# Side-chain requirements of a nanobody modelled against an IPExxxVDY family protein

The target was an IPExxxVDY family protein from Bacteroidota. Its binding site centred on a loop bearing hydrophobic side chains, flanked by a helix, a strand and further loops. The binder was a nanobody (VHH) of 122 residues.

Target sequence: MQVPTDDIDFMLTLNPHGWSTCLVFVQGKVYELYITHVFGDPYYDFIHALELLMTGQNSVSFFWYDEPGGNQIEIVRLSSEKHKAFVRIQGFSESFGDEIKNLEELVSFEINVNALLTIAYLQLRKTFLLLKVRSFAKERDSIFPFAKFVEFEKLISKQLNL

Starting nanobody sequence: QVQLVESGGGLVQAGGSLRLSCAASGFTFSINVMAWFRRAPGKEREFVAAIHVRDGSTFYTDSVKGRFTISRDHAKNTVSLQMNSLRPEDTAVYYCAAIVRREFGPPLKFYWGQGTRVTVSA

A model of the two together, with the target as the first chain:
């Protein structure tokens, strides 16, 4: 079964002052995720989930918090064809308590796993390289997980035969 | 068992300064972020400042940038908030928070102190 990966893309942008934005492109529609770096380490969580997916887990999830609220991102390999995954992004409006309630689907799609990994790597590597530019780095450099990314790059190079 | 105790609140004139402290105790696991939130009368709790324990990175809400400074004292489980150039709009109960990354379920758990009152008079 062919995954319609040509209609799936995303852009992950590190913004000043402890924020990121992710734009998710699905079949001509755009979904915007606001991501705070204040309460956690959202790029670390993203990389970690992708590493688990590459090293044998069939189902992973992570959270990108807003202030308040956020989104849960789930990635599940298809049981019938493990080169594909189902991705679901669900929003929630409350996060300062102990429980996240009232998850509502924002978007879901199928994607080839190597396409997902390729897009994610290029977005993260873009930010990794831009942080070498002094004006870009000035208010951003302390919130990128450099060591985690370097280890991720080694693993993904093997996965994608780079 | 887990406890966060704030101190340093009080009454101050506009333009003045206060220093808040928060001591964390009873944590048998690593704290990832120490933060200050505040609740003004009739408003919801809002983020003020945070410091990441691992690398010391600091974050501030826009209305306090340049006036407030969050820091950890060298006794790693104590966090402080230096508040300068105080305004009447800074009047609130200030809460210390410890944010802990969990492996299962929702990944962040917030632990709260009881709060310390700051009143800024015109």
């Amino acid at each position: 079964m062919q995954v319609p990966t040509d209609d799936i893309d995303f852009m992950l942008t590190l913004n000043p002052h402890g924020w990121s934005t992710c734009l998710v492109f699905v079949q001509g529609k755009v979904y915007e995720l606001y991501i705070t770096h204040v309460f956690g380490d959202p790029y670390y969580d993203f990389i970690h989930a992708l590493e688990l997916l590459m090293t044998g887990q069939n189902s992973v999830s992570f959270f990108w918090y807003d202030e308040p609220g956020g989104n849960q991102i789930e990635i599940v390999r298809l049981s019938s064809e493990k080169h594909k995954a189902f991705v679901r992004i669900q929003g929630f409006s409350e996060s300062f308590g102990d429980e996240i309630k009232n998850l509502e689907e924002l978007v879901s799609f199928e994607i080839n796993v190597n396409a997902l990994l390729t897009i994610a790597y290029l977005q993260l590597r873009k930010t990794f390289l831009l942080l070498k530019v002094r004006s870009f780095a000035k208010e951003r450099d302390s919130i990128f997980p450099f060591a985690k990314f370097v280890e991720f790059e080694k693993l993904i190079s093997k996965q994608l035969n780079l | 068992q887990v406890q966060l105790v704030e101190s340093g609140g009080g009454l101050v004139q506009a333009g003045g300064s206060l220093r808040l402290s928060c001591a964390a105790s009873g944590f048998t696991f690593s704290i990832n972020v120490m933060a200050w939130f505040r609740r003004a009368p009739g408003k919801e709790r809002e983020f003020v400042a945070a410091i990441h324990v691992r690398d010391g990175s600091t974050f501030y809400t826009d209305s306090v940038k340049g006036r407030f400074t969050i820091s950890r004292d060298h006794a790693k489980n104590t966090v402080s908030l230096q508040m300068n150039s105080l305004r009447p709009e800074d009047t609130a109960v200030y809460y210390c928070a410890a944010i802990v990354r969990r492996e299962f379920g929702p990944p962040l758990k917030f632990y709260w102190g009881q709060g310390t009152r700051v009143t800024v008079s015109a």

Residues are numbered sequentially along each chain, with no antibody scheme applied. In the starting model, side chains from the nanobody's framework and three complementarity-determining regions (CDRs) gathered around target Val38 and Phe39, while binder Arg54 and Arg101 formed salt bridges with target Asp41 and Asp45, respectively. All structures, and the effect of every mutation, were inferred from computational predictions rather than measured. Each variant was made from, and compared with, the best design up to that point, termed the working design.

## Ile99Leu

Binder Ile99, in CDR3, lay against target Phe39 and was exchanged for its isomer, leucine. The Ile99Leu form was predicted to grip the target less tightly and was set aside. Leu99 still touched Phe39, but binder Leu108 no longer did, and binder Pro106 and Pro107 lost contact with target Ile100 and Tyr65. Despite some gains elsewhere, moving the side chain's branch point probably disturbed the packing of CDR3.

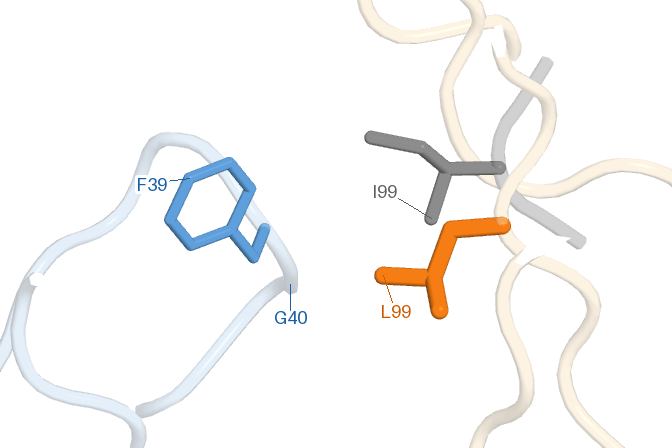
Ile99Leu beside target Phe39 and Gly40, with the old side chain in gray, the new one in orange and target residues in blue. These views use one predicted model apiece and draw its polar contacts as dashes; some don't hold up in repeat predictions, and the text doesn't count them.

## Val33Met

In CDR1, binder Val33 also touched target Phe39, and it was lengthened to methionine. As a result of Val33Met, much of the predicted affinity was lost. The nanobody could not be placed reliably on the target, perhaps because the space beside Phe39 admitted only a short side chain.

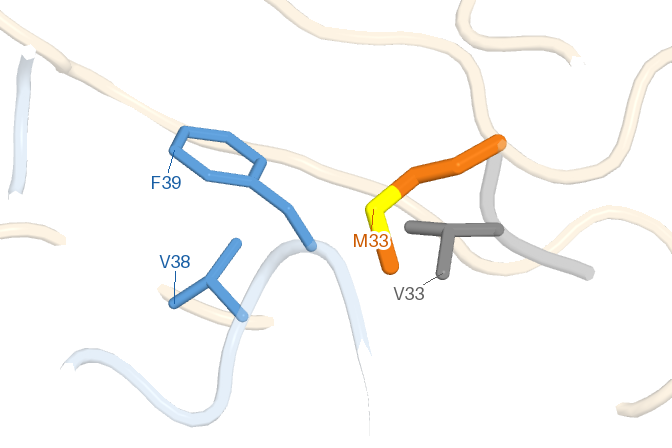
Val33Met with target Val38 and Phe39.

## Leu108Trp

Binder Leu108, a CDR3 residue contacting target Phe39 and Tyr65, was enlarged to tryptophan. Against the target, the Leu108Trp form was computed to perform worse than the working design. The indole kept Tyr65 but met target Gly40 in place of Phe39, which also lost contact with binder Val33 and Phe110. The larger ring appeared to loosen the hydrophobic cluster around Phe39.

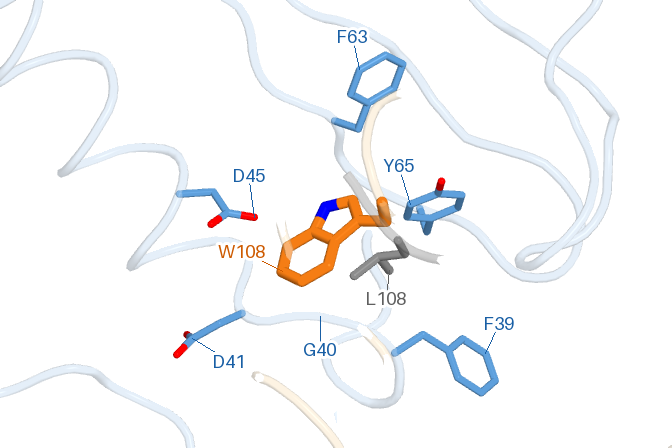
Leu108Trp among target Phe39, Gly40, Asp45 and Tyr65.

## Phe59Leu

Leucine replaced binder Phe59, whose ring extended from CDR2 to target Gly18, Val38 and Ile143. The modelled binding of this variant was weaker than that of the working design. Leu59 retained Gly18 and Val38 but traded Ile143 for target Asp141, and binder Val33 parted from target Phe39. The smaller side chain probably could not span the hydrophobic surface from Val38 to Ile143.

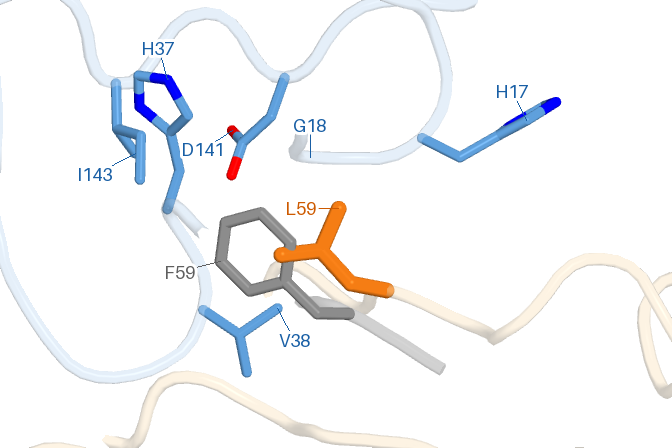
Phe59Leu with target Gly18, Val38, Asp141 and Ile143.

## Ile99His

Binder Ile99, the aliphatic neighbour of target Phe39, was next changed to histidine. The Ile99His form was expected to grip the target far less tightly. No dependable binding orientation emerged, so contacts could not explain the result, although a flat, polar imidazole would plausibly fit poorly among hydrophobic neighbours.

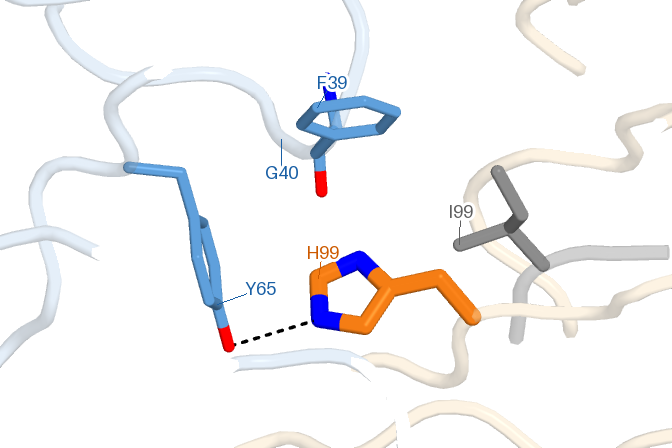
Ile99His near target Phe39, Gly40 and Tyr65.

## Ser57Ile

Binder Ser57, in CDR2, formed a hydrogen bond to the backbone of target Ser142 and was replaced by isoleucine. With Ser57Ile, predicted affinity was gained, and this variant became the working design. Ile57 gave up the hydrogen bond and rested against Ser142, while binder Arg101 acquired a contact with target Tyr44. Nonpolar packing may have been worth more here than a hydrogen bond for which water could compete.

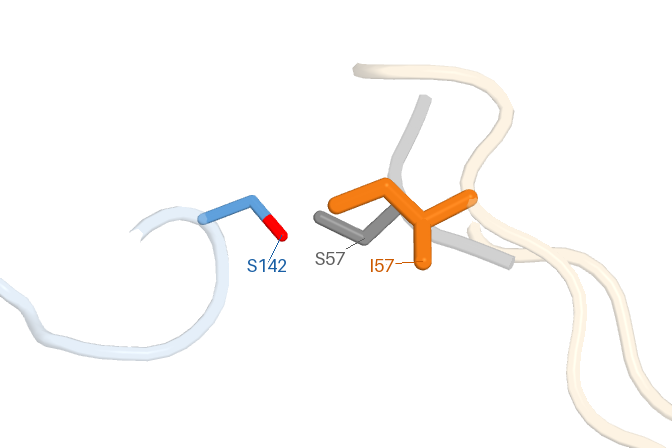
Ser57Ile beside target Ser142.

## Val33Phe

With Ile57 in place, binder Val33 was changed to phenylalanine at its contact with target Phe39. The Val33Phe form performed far worse than the working design in the prediction. As with methionine, no trustworthy complex was obtained, suggesting that hydrophobicity could not compensate for excess size.

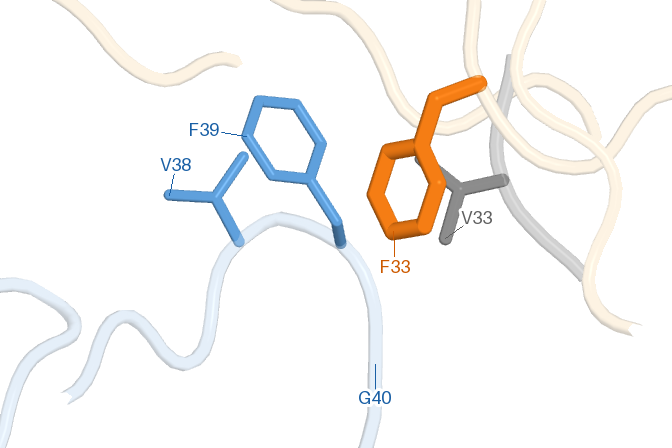
Val33Phe with target Val38, Phe39 and Gly40.

## Ile99His revisited

Histidine again replaced binder Ile99 next to target Phe39, this time in the design carrying Ile57. Predicted binding was weaker than that of the working design. The nanobody shifted, and His99 formed a hydrogen bond to the Phe39 backbone in place of the former packing. Binder Leu108 lost both Phe39 and target Tyr65. Polar contacts gained by binder His52 and Arg54 apparently did not repay these hydrophobic losses.

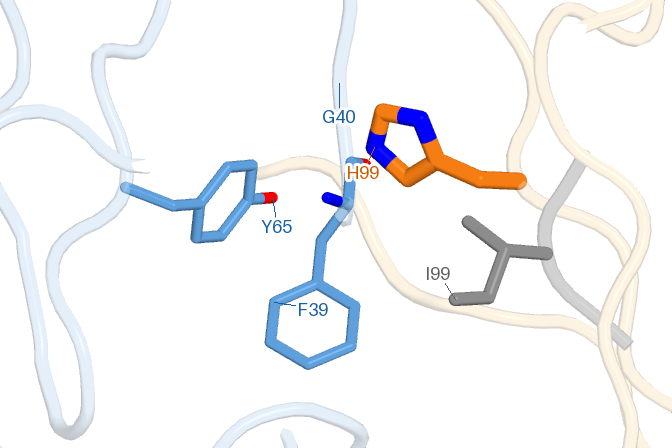
Ile99His shown with target Phe39, Gly40 and Tyr65.

## His52Tyr

Binder His52, in CDR2, was hydrogen-bonded to the backbone of target Val38 in the working design and was mutated to tyrosine. The His52Tyr form was predicted to hold the target far less tightly. Yet Tyr52 bonded to the backbone of target His37, Val38 and Gly40 and leaned on Val38, while binder Arg101 lost target Tyr44. These contacts did not explain so large a decline.

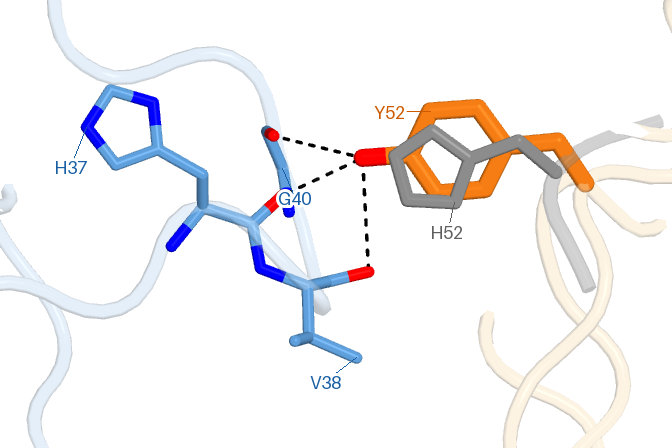
His52Tyr beside target His37, Val38 and Gly40.

## His52Gln

The same histidine, with its bond to target Val38, was then replaced by glutamine. As a result of His52Gln, computed affinity was neither appreciably gained nor lost, and His52 was kept. Gln52 bonded to the backbone of target His37 instead, suggesting that a polar group near histidine's size sufficed. Binder Arg101 again lost target Tyr44, so that loss alone was unlikely to account for the tyrosine result.

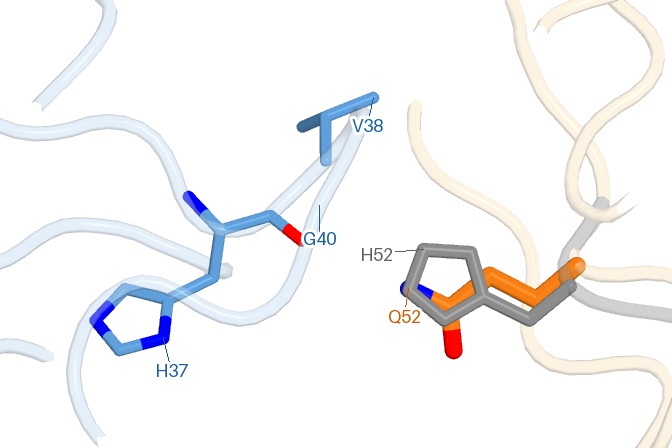
His52Gln beside target His37, Val38 and Gly40.

## Ala50Tyr

Binder Ala50, in CDR2, only grazed target Val38 and was enlarged to tyrosine. Against the target, the Ala50Tyr form was modelled to perform far worse than the working design. Its placement was too uncertain for contacts to be assigned. The alanine probably occupied a confined space with no room for a ring.

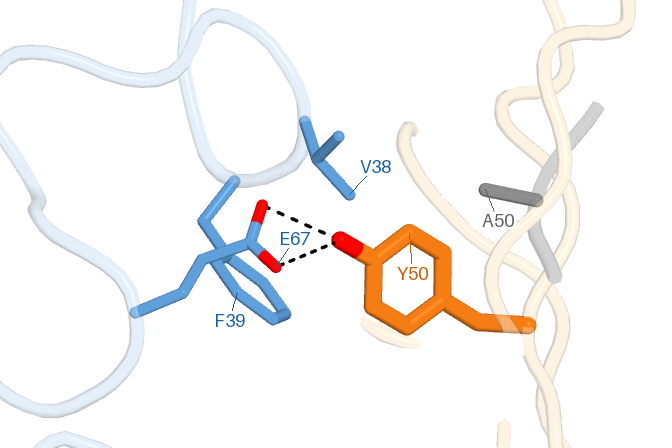
Ala50Tyr with target Val38, Phe39 and Glu67.

## Leu108Tyr

Tyrosine was substituted for binder Leu108, which now touched target Phe39, Gly40 and Tyr65. For this variant, predicted binding was weaker than that of the working design. Tyr108 gained packing and a hydrogen bond with target Asp45 but left Phe39, and binder Trp112 lost a hydrogen bond to the backbone of target Phe96. Both aromatic replacements had thus forfeited Phe39, which leucine seemed better shaped to reach.

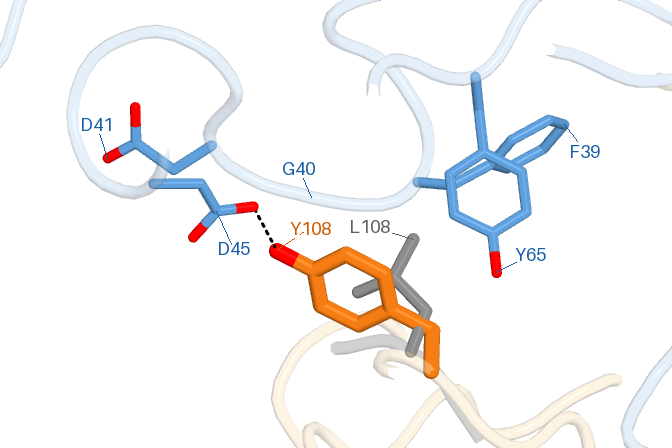
Leu108Tyr among target Phe39, Gly40, Asp45 and Tyr65.

## Phe110Asn

Binder Phe110, in CDR3, lay against target Phe39 and Phe96 and was changed to asparagine. The Phe110Asn form was predicted to grip the target about as tightly, and it was not adopted. In a shifted complex, Asn110 formed hydrogen bonds to the backbone of target Ser95, Gly97 and Asp98, the last through its own backbone, and binder Asn32 bonded to target Asp45. These gains may have offset the missing ring and other losses, including the contact of binder Leu108 with Phe39.

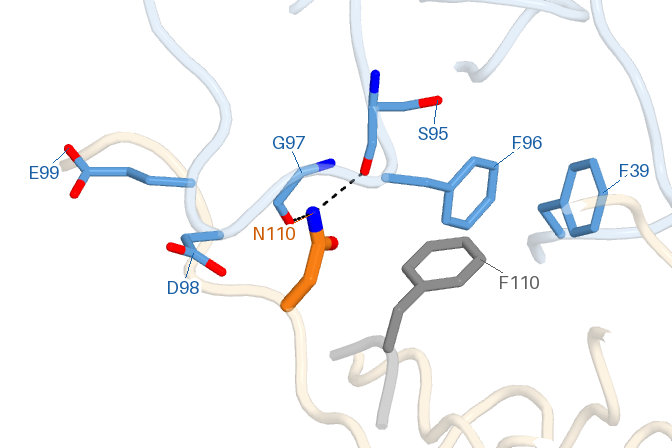
Phe110Asn with target Phe39 and the segment from Ser95 to Glu99.

## Phe110Tyr

The same ring, in contact with target Phe39 and Phe96, was given a hydroxyl by mutation to tyrosine. As a result of Phe110Tyr, predicted affinity was gained, and the mutation joined Ser57Ile in the working design. Tyr110 left Phe39 and lay along target Phe96 and Gly97. Binder Phe104 and Pro107 reached target Leu52 and Ile100, although binder Lys109 and Trp112 lost their contacts with target Asp98 and Phe96. Like asparagine, tyrosine may have suited the polar backbone of this loop, while also preserving aromatic packing.

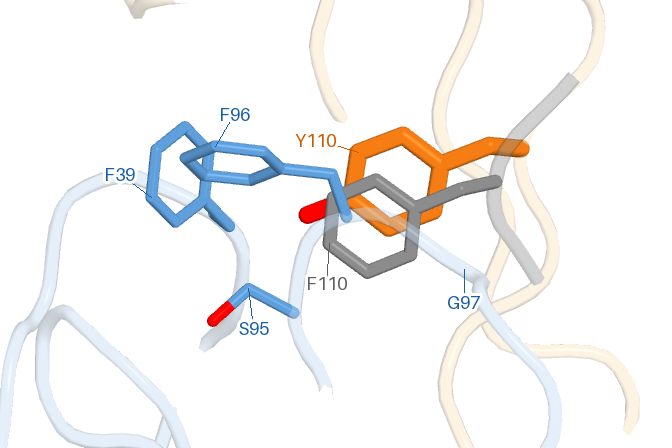
Phe110Tyr with target Phe39, Ser95, Phe96 and Gly97.

## Ile57Arg

Binder Ile57, by now nestled against target Asp141, Ser142 and Ile143, was replaced by arginine. The Ile57Arg form was computed to perform far worse than the working design. Arg57 kept Ile143 and bonded to the Asp141 backbone without forming a salt bridge, while binder His52 lost its bond to target His37. Together with the serine comparison, this suggested that the loop favored compact nonpolar packing over hydrogen bonding.

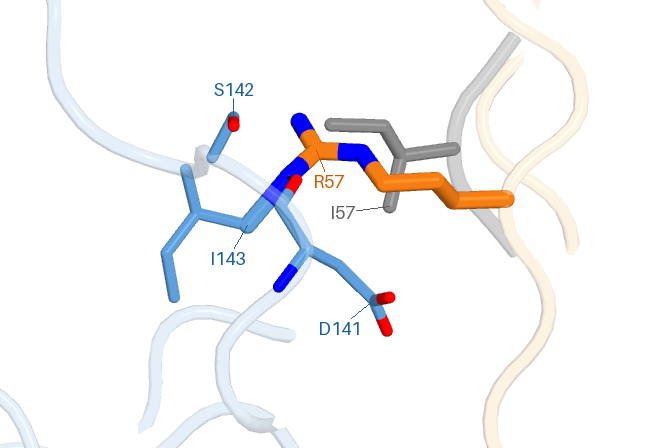
Ile57Arg beside target Asp141, Ser142 and Ile143.

## Val33Tyr

Binder Val33, still touching target Phe39, was mutated to tyrosine. The expected binding of this variant was far weaker than that of the working design. Once again the complex could not be modelled with confidence, consistent with a size limit that also excluded methionine and phenylalanine.

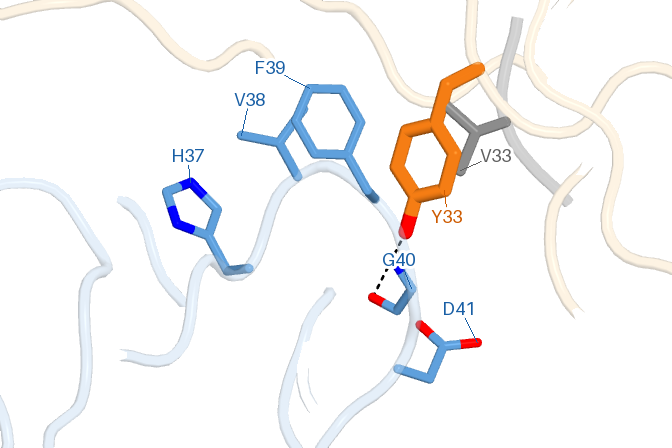
Val33Tyr with the target segment from His37 to Asp41.

## Arg101Asp

Binder Arg101, in CDR3, lay against target Tyr44 and formed a salt bridge with target Asp45, and its charge was reversed by mutation to aspartate. The Arg101Asp form was predicted to grip the target far less tightly. No reliable arrangement was found. A short acidic side chain could not preserve the salt bridge and would probably be repelled by Asp45 and the nearby target Asp41.

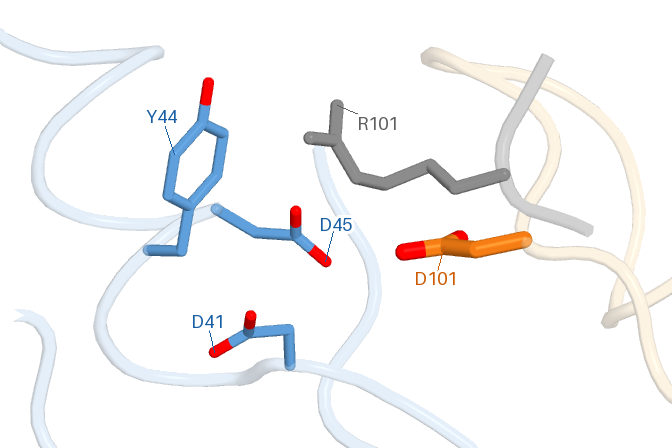
Arg101Asp with target Asp41, Tyr44 and Asp45.

## The final design and the target's preferences

The best design overall was Ser57Ile + Phe110Tyr. It was predicted to bind far better than the starting nanobody, and its interface was modelled with confidence.

Final nanobody sequence: QVQLVESGGGLVQAGGSLRLSCAASGFTFSINVMAWFRRAPGKEREFVAAIHVRDGITFYTDSVKGRFTISRDHAKNTVSLQMNSLRPEDTAVYYCAAIVRREFGPPLKYYWGQGTRVTVSA

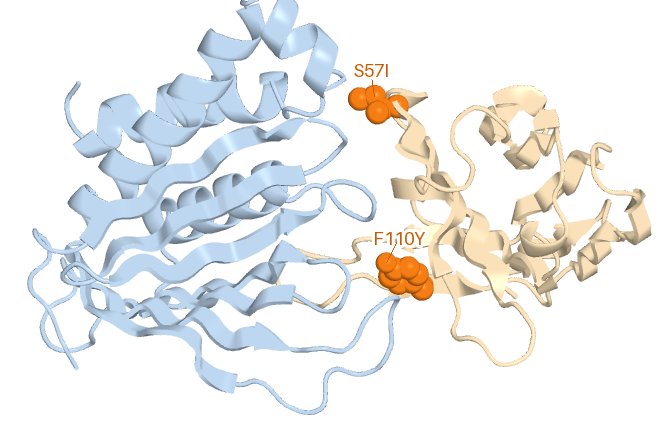
The whole final complex, with the target in pale blue, the binder in pale orange and the Ser57Ile + Phe110Tyr side chains as orange spheres.

The predictions favored a closely fitted hydrophobic enclosure for target Phe39, built from binder Val33, Ile99 and Leu108 together with framework Phe37 and Phe47. In CDR2, they preferred isoleucine at binder position 57 against target Asp141 to Ile143, phenylalanine at 59 spanning target Val38 and Ile143, and a medium-sized polar residue, histidine or glutamine, at 52. In CDR3, they favored arginine at binder position 101 opposite target Asp45, and tyrosine at 110 against target Phe96 and Gly97.

The predictions disfavored bulky residues at binder positions 33, 50 and 52, aromatic rings at 108, altered shape or polarity at 99, arginine at 57 and negative charge at 101. Additional hydrogen bonds were a poor guide to predicted affinity, which appeared to depend more on side chains sized to fit around target Val38 and Phe39.